A binder for this site had to grip exposed hydrocarbon lying among acids, amides and bare backbone groups. Covering a leucine or valine releases water favorably, but covering a polar group is costly unless the binder supplies a hydrogen-bond partner. The target was a metal-binding protein from Photobacterium, and the binder was a 119-residue nanobody. All structures and binding effects here were computational predictions, with no experimental measurement behind them.

Target sequence: MNTFHAHDILNLLIESDTPYTLATLKTEVVDKFGADATFYTCKLKDLSIEQLLQFFVEKNKVTINDDIVTANIANMCHH

Starting nanobody: QVKLQESGGGLVQPGGSLRLSCASSVPLSRFVLVGWYRQAPGKQRELVAGIITRSDPFYADSVKGRFTISRDDAKNTVFLQMNSLTTEDTAVYYCNAIRQYGGYSEQYWGQGTQVTVSS

Predicted starting complex, target first:
């Protein structure tokens, strides 16, 4: 059973002292949560990290610029 | 102004193949994400496949192994190769792209192309 709340990924981004690229984020997610980890939101479940990032980009919870993945703090944790 | 135009839909028998194209009026490098969604009658629009920047593609579980998304940056075109089609793949397929500006996201949608899988 390796399913985690989507907010765990946002927290990972916020709490990091160094910026993540998409590649280093995926590696850290495997290291921390496991290769088979899935993620859920209020409405969605069984998301891969890529599907979760798509959701975050769509909802502007995450910005990807020059391969750097950044959490948008102003848009976090609101329905 | 960004415009996305799908083509390649049509009627095909079960087990058949189609290739969808999505032409962009701007370079694909301006998008953080390009992808394909589909909507069957009476159902919610669902993600089919996507590419985040230059990463490996990702897919909905229902199409893994059968569908392949790709992009041709020189032609400003995104493709969806659909193999081993079943009647459950019948839907309108939409090209989608997301562009991000200084803290917010802009989505662009094509008009859709009908795919019908029927004997």
């Amino acid at each position: 059973m390796n399913t985690f709340h989507a907010h765990d990924i946002l927290n990972l981004l916020i709490e990091s002292d160094t910026p993540y690229t998409l590649a280093t984020l995926k590696t850290e997610v495997v290291d921390k949560f496991g290769a088979d980890a899935t993620f859920y939101t209020c409405k969605l479940k069984d998301l891969s990290i890529e599907q979760l990032l798509q959701f975050f980009v769509e909802k502007n919870k995450v910005t990807i610029n020059d391969d750097i993945v950044t959490a948008n703090i102003a848009n976090m944790c609101h329905h | 102004q960004v415009k996305l135009q799908e083509s390649g839909g049509g009627l095909v028998q079960p087990g058949g193949s189609l290739r969808l194209s999505c032409a962009s009026s701007v370079p694909l490098s301006r998008f953080v994400l390009v992808g394909w969604y589909r909507q069957a009658p009476g159902k919610q629009r669902e993600l089919v496949a996507g590419i985040i920047t230059r990463s490996d593609p990702f897919y909905a579980d229902s199409v893994k192994g059968r569908f392949t998304i790709s992009r041709d940056d020189a032609k400003n075109t995104v493709f969806l190769q659909m193999n081993s089609l079943t009647t459950e793949d019948t839907a309108v397929y939409y090209c989608n792209a997301i562009r991000q500006y200084g803290g917010y996201s802009e989505q662009y949608w094509g008009q859709g192309t009908q795919v019908t899988v029927s004997s």

Numbering ran sequentially along each chain, without an antibody scheme. The nanobody's CDR loops and framework faced target helices bearing Leu22 and the stretch from Glu50 to Glu58, a loop at Asn60, and a strand from Val62 to Ile64. Each round modified the best design so far, and every substitution was in the binder.

Round 1 changed isoleucine 98 to leucine, tyrosine 104 to histidine and glutamine 107 to histidine, all in CDR3. Ile98 had rested against target Val57 and Glu58, Tyr104 had grazed target Asn60, and Gln107 had hydrogen-bonded to that Glu58. With these substitutions, the binder was predicted to bind more loosely. No reliable pose emerged, so the contacts could not explain why.

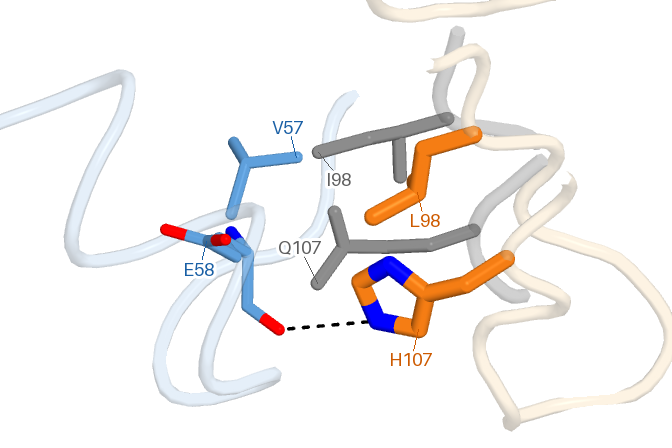
Isoleucine 98 to leucine and glutamine 107 to histidine near target Val57 and Glu58, with old side chains gray, new ones orange and target residues blue. Only one of the repeated predictions is pictured each time, with dashes for its possible hydrogen bonds; the discussion ignores those that don't recur across predictions.

Round 2 changed isoleucine 52 to valine, phenylalanine 58 to tryptophan and tyrosine 104 to phenylalanine. In CDR2, Ile52 had touched target Leu22, while Phe58 had lain across target Glu50, Gln51 and Gln54. The predicted interaction suffered. Val52 added target Ile64, and Phe104 still only brushed target Asn60. Trp58 left both glutamines for target Leu22, Lys26, Glu50 and Leu53, suggesting that the larger ring did not fit the original seat.

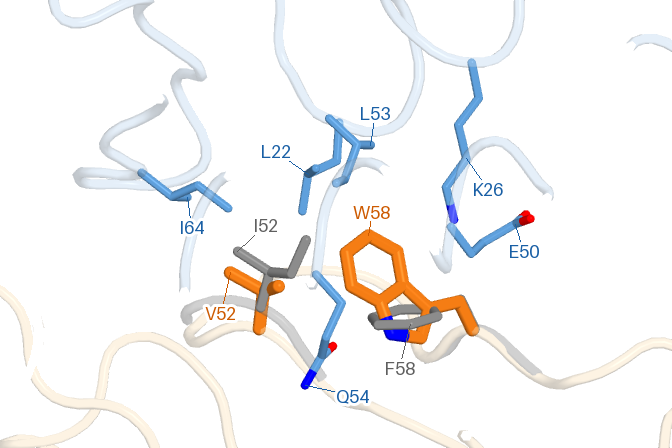
Phenylalanine 58 to tryptophan and isoleucine 52 to valine near target Leu22, Lys26, Glu50 and Gln54, with the old binder laid onto the new pose.

Round 3 changed isoleucine 52 to leucine and serine 55 to aspartate. Both had met target Leu22, the serine only faintly. This mutant was expected to bind about as well as the best design so far. Leu52 moved to target Glu50 and Leu53, and Asp55 found no steady partner. Binder Asp56 gained a salt bridge to target Lys26 but approached the like-charged Glu50, so attraction and repulsion may have cancelled.

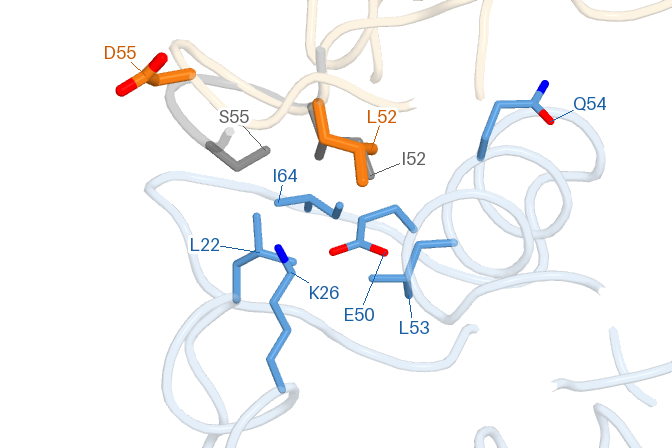
Isoleucine 52 to leucine and serine 55 to aspartate near target Leu22, Lys26, Glu50 and Leu53.

Round 4 changed threonine 53 to asparagine and glutamine 100 to methionine. Thr53 had skimmed target Leu22, Ile64 and Asp67. Gln100 had touched target Val57 and Thr63 and hydrogen-bonded to the backbone of target Val62 and Ile64. The result was a much weaker predicted binder, without a dependable pose. Methionine has glutamine's reach but lacks its amide, which probably left the strand's backbone unsatisfied.

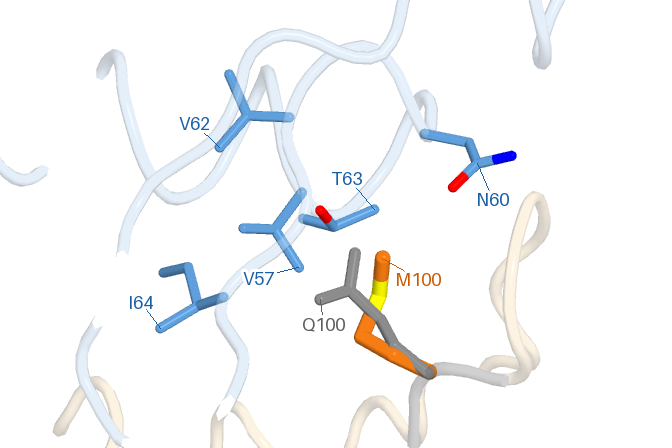
Glutamine 100 to methionine beside target Val62, Thr63 and Ile64.

Round 5 changed isoleucine 98 to valine, glutamine 100 to histidine and glycine 103 to alanine. Besides the Ile98 and Gln100 contacts, this involved the backbone hydrogen bond from Gly103 to target Asn60. The variant was modelled as binding far more loosely and could not be placed with confidence. Histidine can hydrogen-bond, but perhaps not with glutamine's geometry, though any of the three substitutions could have been responsible.

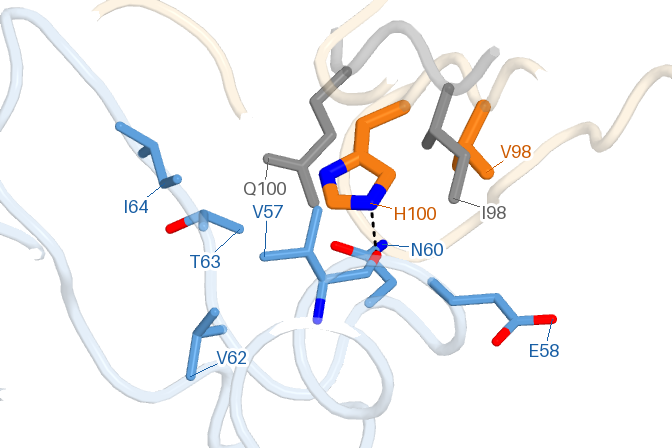
Glutamine 100 to histidine and isoleucine 98 to valine near target Val57, Glu58, Val62 and Ile64.

Round 6 changed tyrosine 104 to methionine and serine 105 to threonine. The tyrosine had hardly reached target Asn60, whereas Ser105 had hydrogen-bonded to it and to the backbone of target Val57. The predicted interaction was essentially unaffected. Met104 made no lasting contact. Thr105 kept the Asn60 bond and leaned against that residue, perhaps offsetting the loss of the Val57 bond and of binder Gln107's bond to target Glu58.

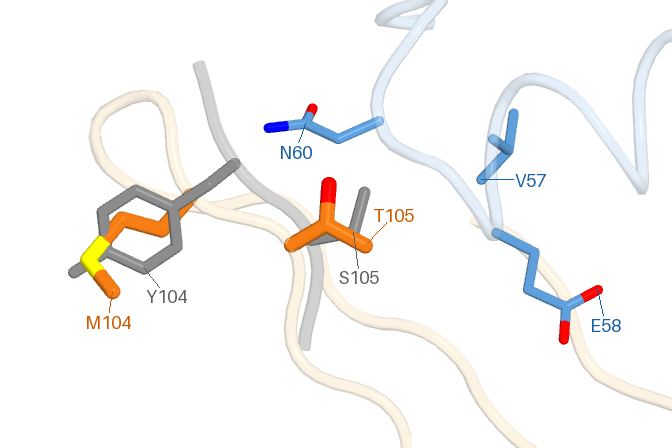
Serine 105 to threonine and tyrosine 104 to methionine near target Val57, Glu58 and Asn60.

Round 7 changed isoleucine 98 to tyrosine, glutamine 100 to asparagine and serine 105 to glycine. All three had contacted target Val57, with Gln100 also bonding to the strand. The mutant was expected to bind far less avidly, and its position was unresolved. Asparagine's shorter amide may have missed the strand, while tyrosine added bulk and glycine removed a hydroxyl.

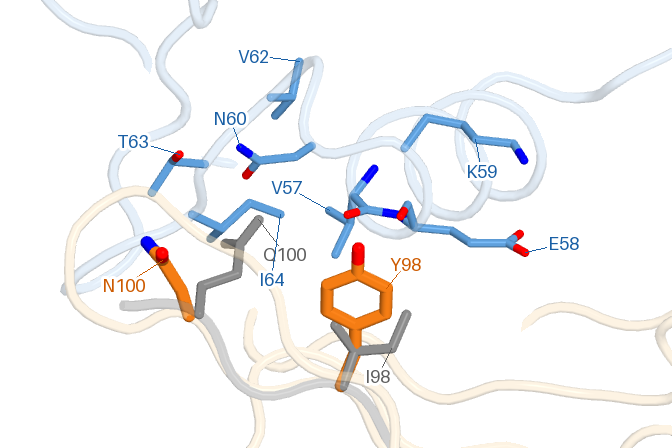
Glutamine 100 to asparagine and isoleucine 98 to tyrosine near target Val57, Glu58, Val62 and Ile64, with the variant laid onto the earlier design's pose.

Round 8 changed serine 55 to isoleucine, serine 105 to asparagine and glutamine 107 to methionine. Ser55 had grazed target Leu22, Ser105 had bonded to target Val57 and Asn60, and Gln107 to target Glu58. The binder ended up weaker in the prediction. Ile55 settled against Leu22, and Asn105 bonded to the backbone of Val57 and Glu58. However, Asn105 and Met107 merely touched Asn60 and Glu58 respectively, and those lost side-chain hydrogen bonds may have outweighed the gains.

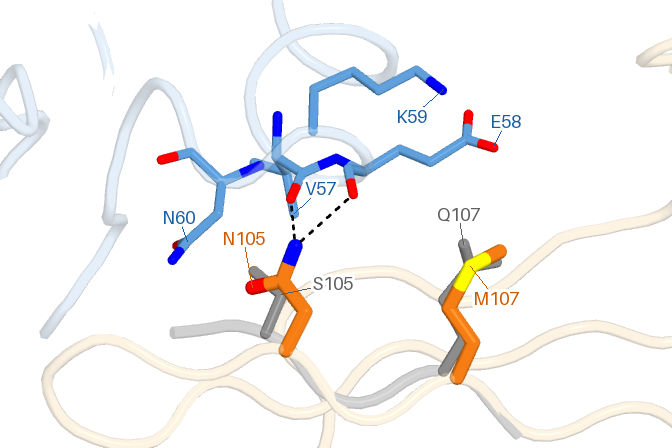
Serine 105 to asparagine and glutamine 107 to methionine near target Val57, Glu58 and Asn60.

Round 9 changed phenylalanine 58 to asparagine and glutamine 107 to histidine. The ring had covered target Glu50, Gln51 and Gln54, and the glutamine had bonded to target Glu58. Predicted binding became looser. His107 bonded to the Glu58 backbone, and framework Tyr37 switched its hydrogen bond from Gln54 to Glu58. Asn58 no longer reached Gln54, suggesting that a small amide could not replace the broad ring.

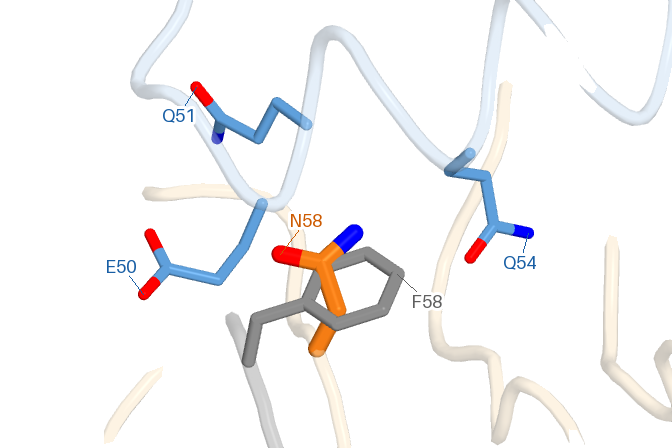
Phenylalanine 58 to asparagine near target Glu50, Gln51 and Gln54.

Round 10 changed leucine 33 to threonine in CDR1 and aspartate 56 to threonine in CDR2. Leu33 had rested on target Gln54, while Asp56 had no steady contact. The predicted interaction benefited, and both substitutions were carried forward. Thr33 stayed on Gln54 and Thr56 remained free. Binder Val32 gained target Val57, binder Ile52 gained target Glu50, and binder Tyr37 bonded to target Glu58 as Gln107 let go. A smaller residue at 33 may have allowed closer seating, or removing an acid may have suited this acidic surface.

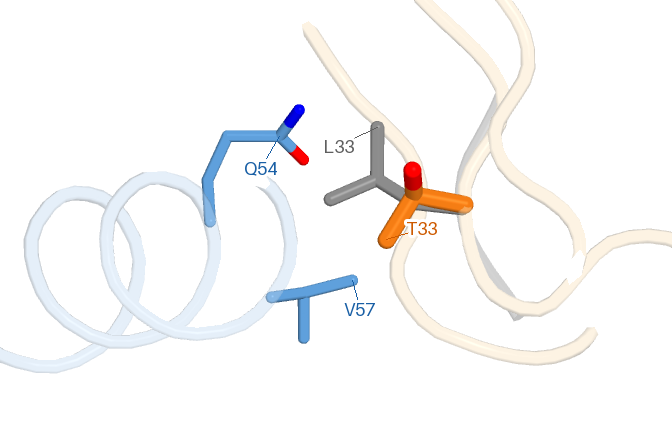
Leucine 33 to threonine near target Gln54 and Val57.

Round 11 changed isoleucine 98 to arginine and glutamine 107 to lysine. Ile98 had lain against target Val57 and Glu58, which Gln107 now only brushed. The mutant was expected to bind far less avidly than the best design so far, and no credible pose was found. Positive charge near Glu58 looked attractive on paper, but arginine probably covered Val57 poorly.

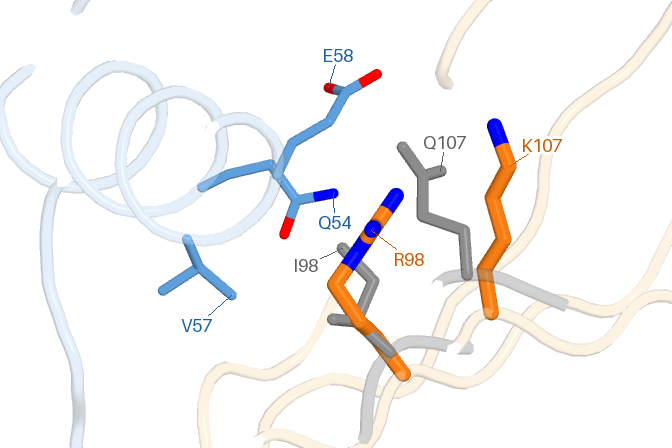
Isoleucine 98 to arginine and glutamine 107 to lysine near target Gln54, Val57 and Glu58.

Round 12 changed phenylalanine 58 to glutamine and tyrosine 104 to arginine. Phe58 had spanned target Glu50, Gln51 and Gln54, and Tyr104 had skimmed target Asn60. This made a much weaker predicted binder. Arg104 found no partner. Gln58 kept Glu50 and Gln51 and hydrogen-bonded to Gln54, while binder Tyr37 lost its bond there and binder Val32 left target Val57. New polar contacts apparently did not repay the loss of the ring.

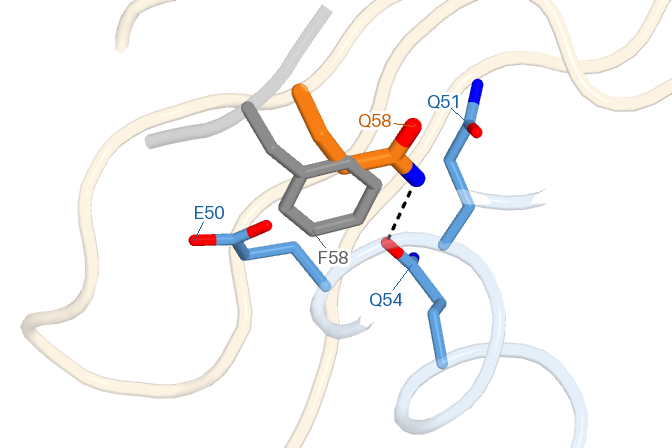
Phenylalanine 58 to glutamine near target Glu50, Gln51 and Gln54.

Round 13 changed glutamine 100 to valine and serine 105 to isoleucine. These had hydrogen-bonded to the target strand and to target Val57 and Asn60, respectively. Once they were replaced, the binder was predicted to hold far more loosely, with no trustworthy pose. Neither hydrocarbon side chain could make such bonds, which was the likely cause.

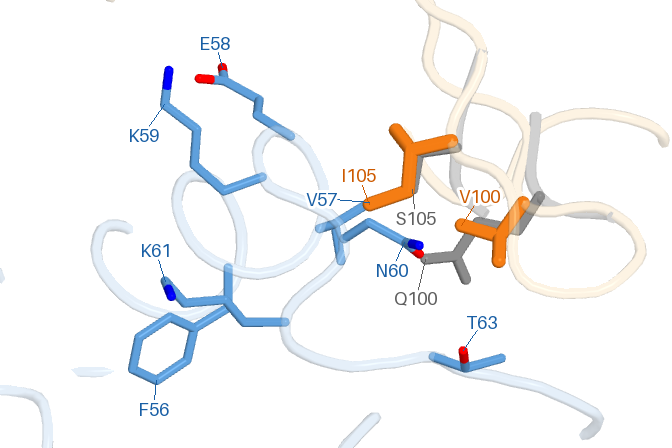
Glutamine 100 to valine and serine 105 to isoleucine near target Val57, Asn60 and Thr63, with the variant laid onto the earlier design's pose.

Round 14 changed arginine 30 to aspartate in CDR1 and proline 57 to threonine in CDR2. Neither had touched the target consistently. The modelled interaction benefited, and both substitutions were kept. Asp30 stayed clear, Thr57 grazed target Glu50, and binder Ile52 gained target Leu53. These contacts explained little, though removing proline may have let CDR2 settle differently.

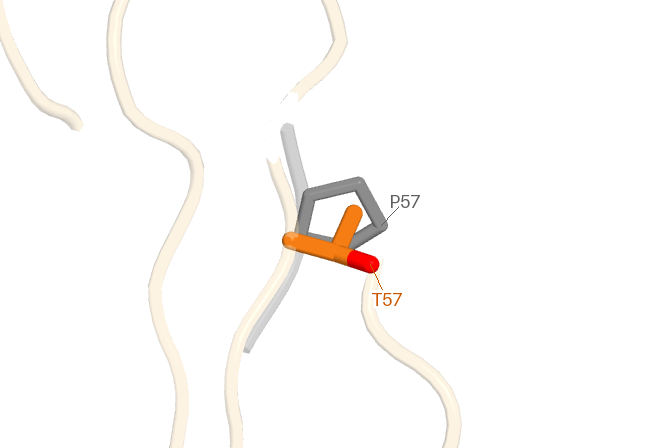
Proline 57 to threonine, with no target residue close enough to be drawn.

Round 15 changed threonine 53 to isoleucine and phenylalanine 58 to glutamate. Thr53 by then touched target Leu22 and hydrogen-bonded to target Asp67, while Phe58 held its usual seat. The mutant was expected to bind far less avidly. Ile53 met target Leu22 and Ile64 but lost the Asp67 bond. The binder's new Glu58 missed target Gln54 and sat against target Glu50 and Gln51, probably adding repulsion to the cost of losing the ring.

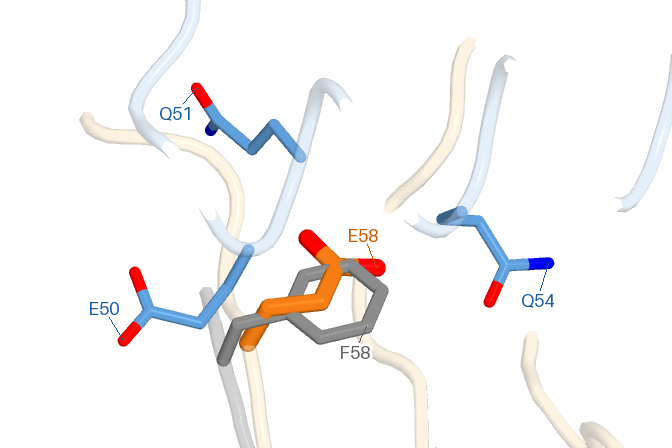
Phenylalanine 58 to glutamate near target Glu50, Gln51 and Gln54.

Round 16 changed threonine 33 to valine, isoleucine 52 to leucine and tyrosine 101 to arginine. Thr33 had touched target Gln54 and Val57, Ile52 had touched target Leu22, Glu50 and Leu53, and Tyr101 had been free. The predicted result was a weaker binder. Val33 kept its partners, Leu52 traded Glu50 for target Ile64, and Arg101 remained free. Binder Tyr37 lost its bond to target Glu58 and binder Thr53 left Leu22, hinting at a small shift that no single substitution could be blamed for.

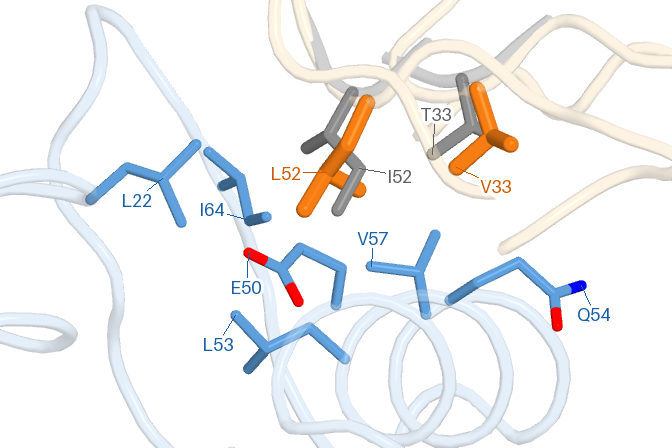
Isoleucine 52 to leucine and threonine 33 to valine near target Leu22, Leu53, Gln54 and Val57.

Round 17 changed threonine 56 to aspartate, tyrosine 104 to leucine and serine 105 to threonine. Thr56 had brushed target Leu22 and Glu50, Tyr104 had brushed target Asn60, and Ser105 had bonded to Asn60 and target Val57. The variant was predicted to bind about as before. Asp56 touched Leu22 and paired with target Lys26, again uncomfortably near Glu50. Leu104 made no steady contact, and Thr105 kept the Asn60 bond although binder Gly103 lost its own. Gains and losses seemingly balanced.

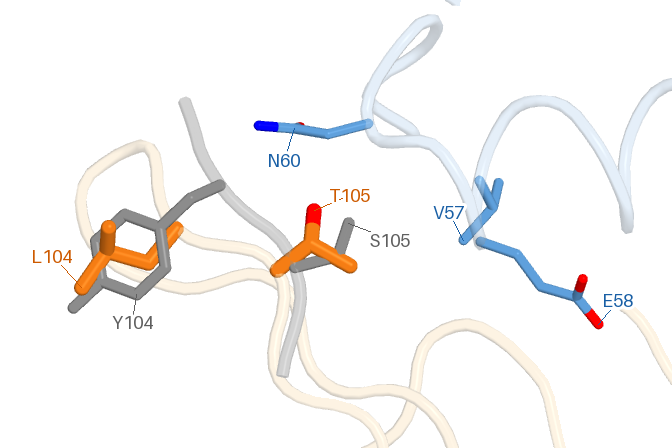
Serine 105 to threonine and tyrosine 104 to leucine near target Val57, Glu58 and Asn60.

Round 18 changed threonine 57 to leucine and glycine 103 to leucine. Thr57 had only skimmed target Glu50, whereas the Gly103 backbone had bonded to target Asn60. The predicted interaction suffered badly, and the binder found no reliable placement. As with alanine earlier, a side chain at 103 may have crowded the target or distorted the loop.

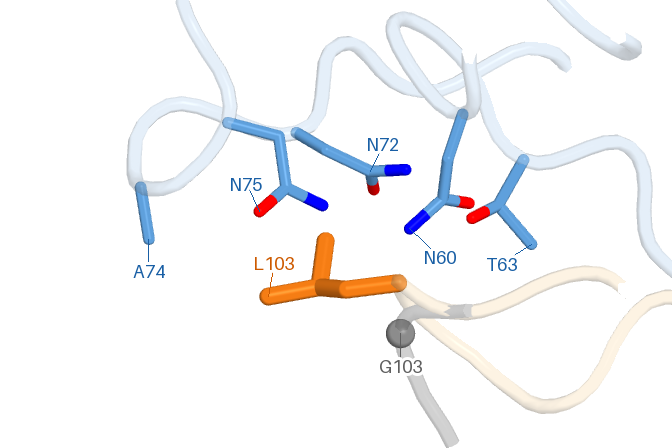
Glycine 103 to leucine near target Asn60, Thr63, Asn72 and Asn75, with the variant laid onto the earlier design's pose.

Round 19 changed isoleucine 52 to leucine, threonine 53 to glycine and tyrosine 59 to leucine. Ile52 had met target Leu22, Glu50 and Leu53, Thr53 had touched Leu22 and bonded to target Asp67, and Tyr59 had grazed target Gln51. The mutant was expected to bind more avidly and became the best design so far. Leu52 added target Gln54, Gly53 and Leu59 contributed little contact, and binder Tyr37 released Gln54. The backbone of binder Arg54 now bonded to Asp67. Since Leu52 had brought no gain in earlier combinations, glycine may have freed the loop to accommodate it.

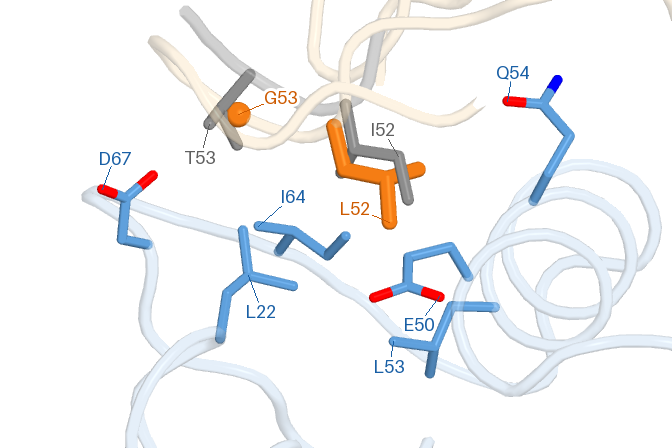
Isoleucine 52 to leucine and threonine 53 to glycine near target Leu22, Leu53, Gln54 and Asp67.

That design was the best overall, with a confidently modelled interface and far stronger predicted binding than the start. It carried Asp30, Thr33, Leu52, Gly53, Thr56, Thr57 and Leu59.

Final nanobody: QVKLQESGGGLVQPGGSLRLSCASSVPLSDFVTVGWYRQAPGKQRELVAGILGRSTTFLADSVKGRFTISRDDAKNTVFLQMNSLTTEDTAVYYCNAIRQYGGYSEQYWGQGTQVTVSS

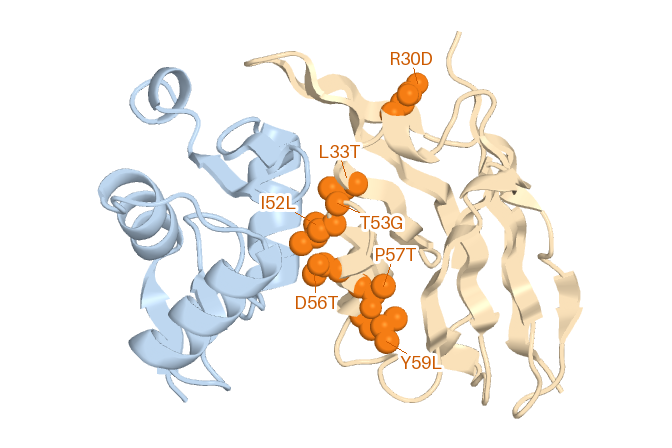
The final complex, with the target pale blue, the binder pale orange and side chains that differ from the start shown as orange spheres.

Because substitutions always came in groups, the lessons remained inferences. The predictions favored an unchanged CDR3 core: Gln100, whose long amide bonded to the backbone of target Val62 and Ile64; Ile98 against target Val57 and Glu58; and Gly103 with a small hydroxyl residue at 105, serine or threonine, serving target Asn60. Position 104 tolerated methionine or leucine.

Along the helices, they favored Phe58 over target Glu50, Gln51 and Gln54, and an aliphatic residue at 52 against target Leu22 and Leu53, with leucine doing best alongside Gly53. Binder Val32 and Thr33 covered target Val57, framework Tyr37 bonded to target Glu58, and framework Leu47 rested on target Gln54. The predictions argued against replacing Gln100 or Ile98, adding a side chain at 103, removing the hydroxyl at 105, or making position 58 larger, polar or acidic.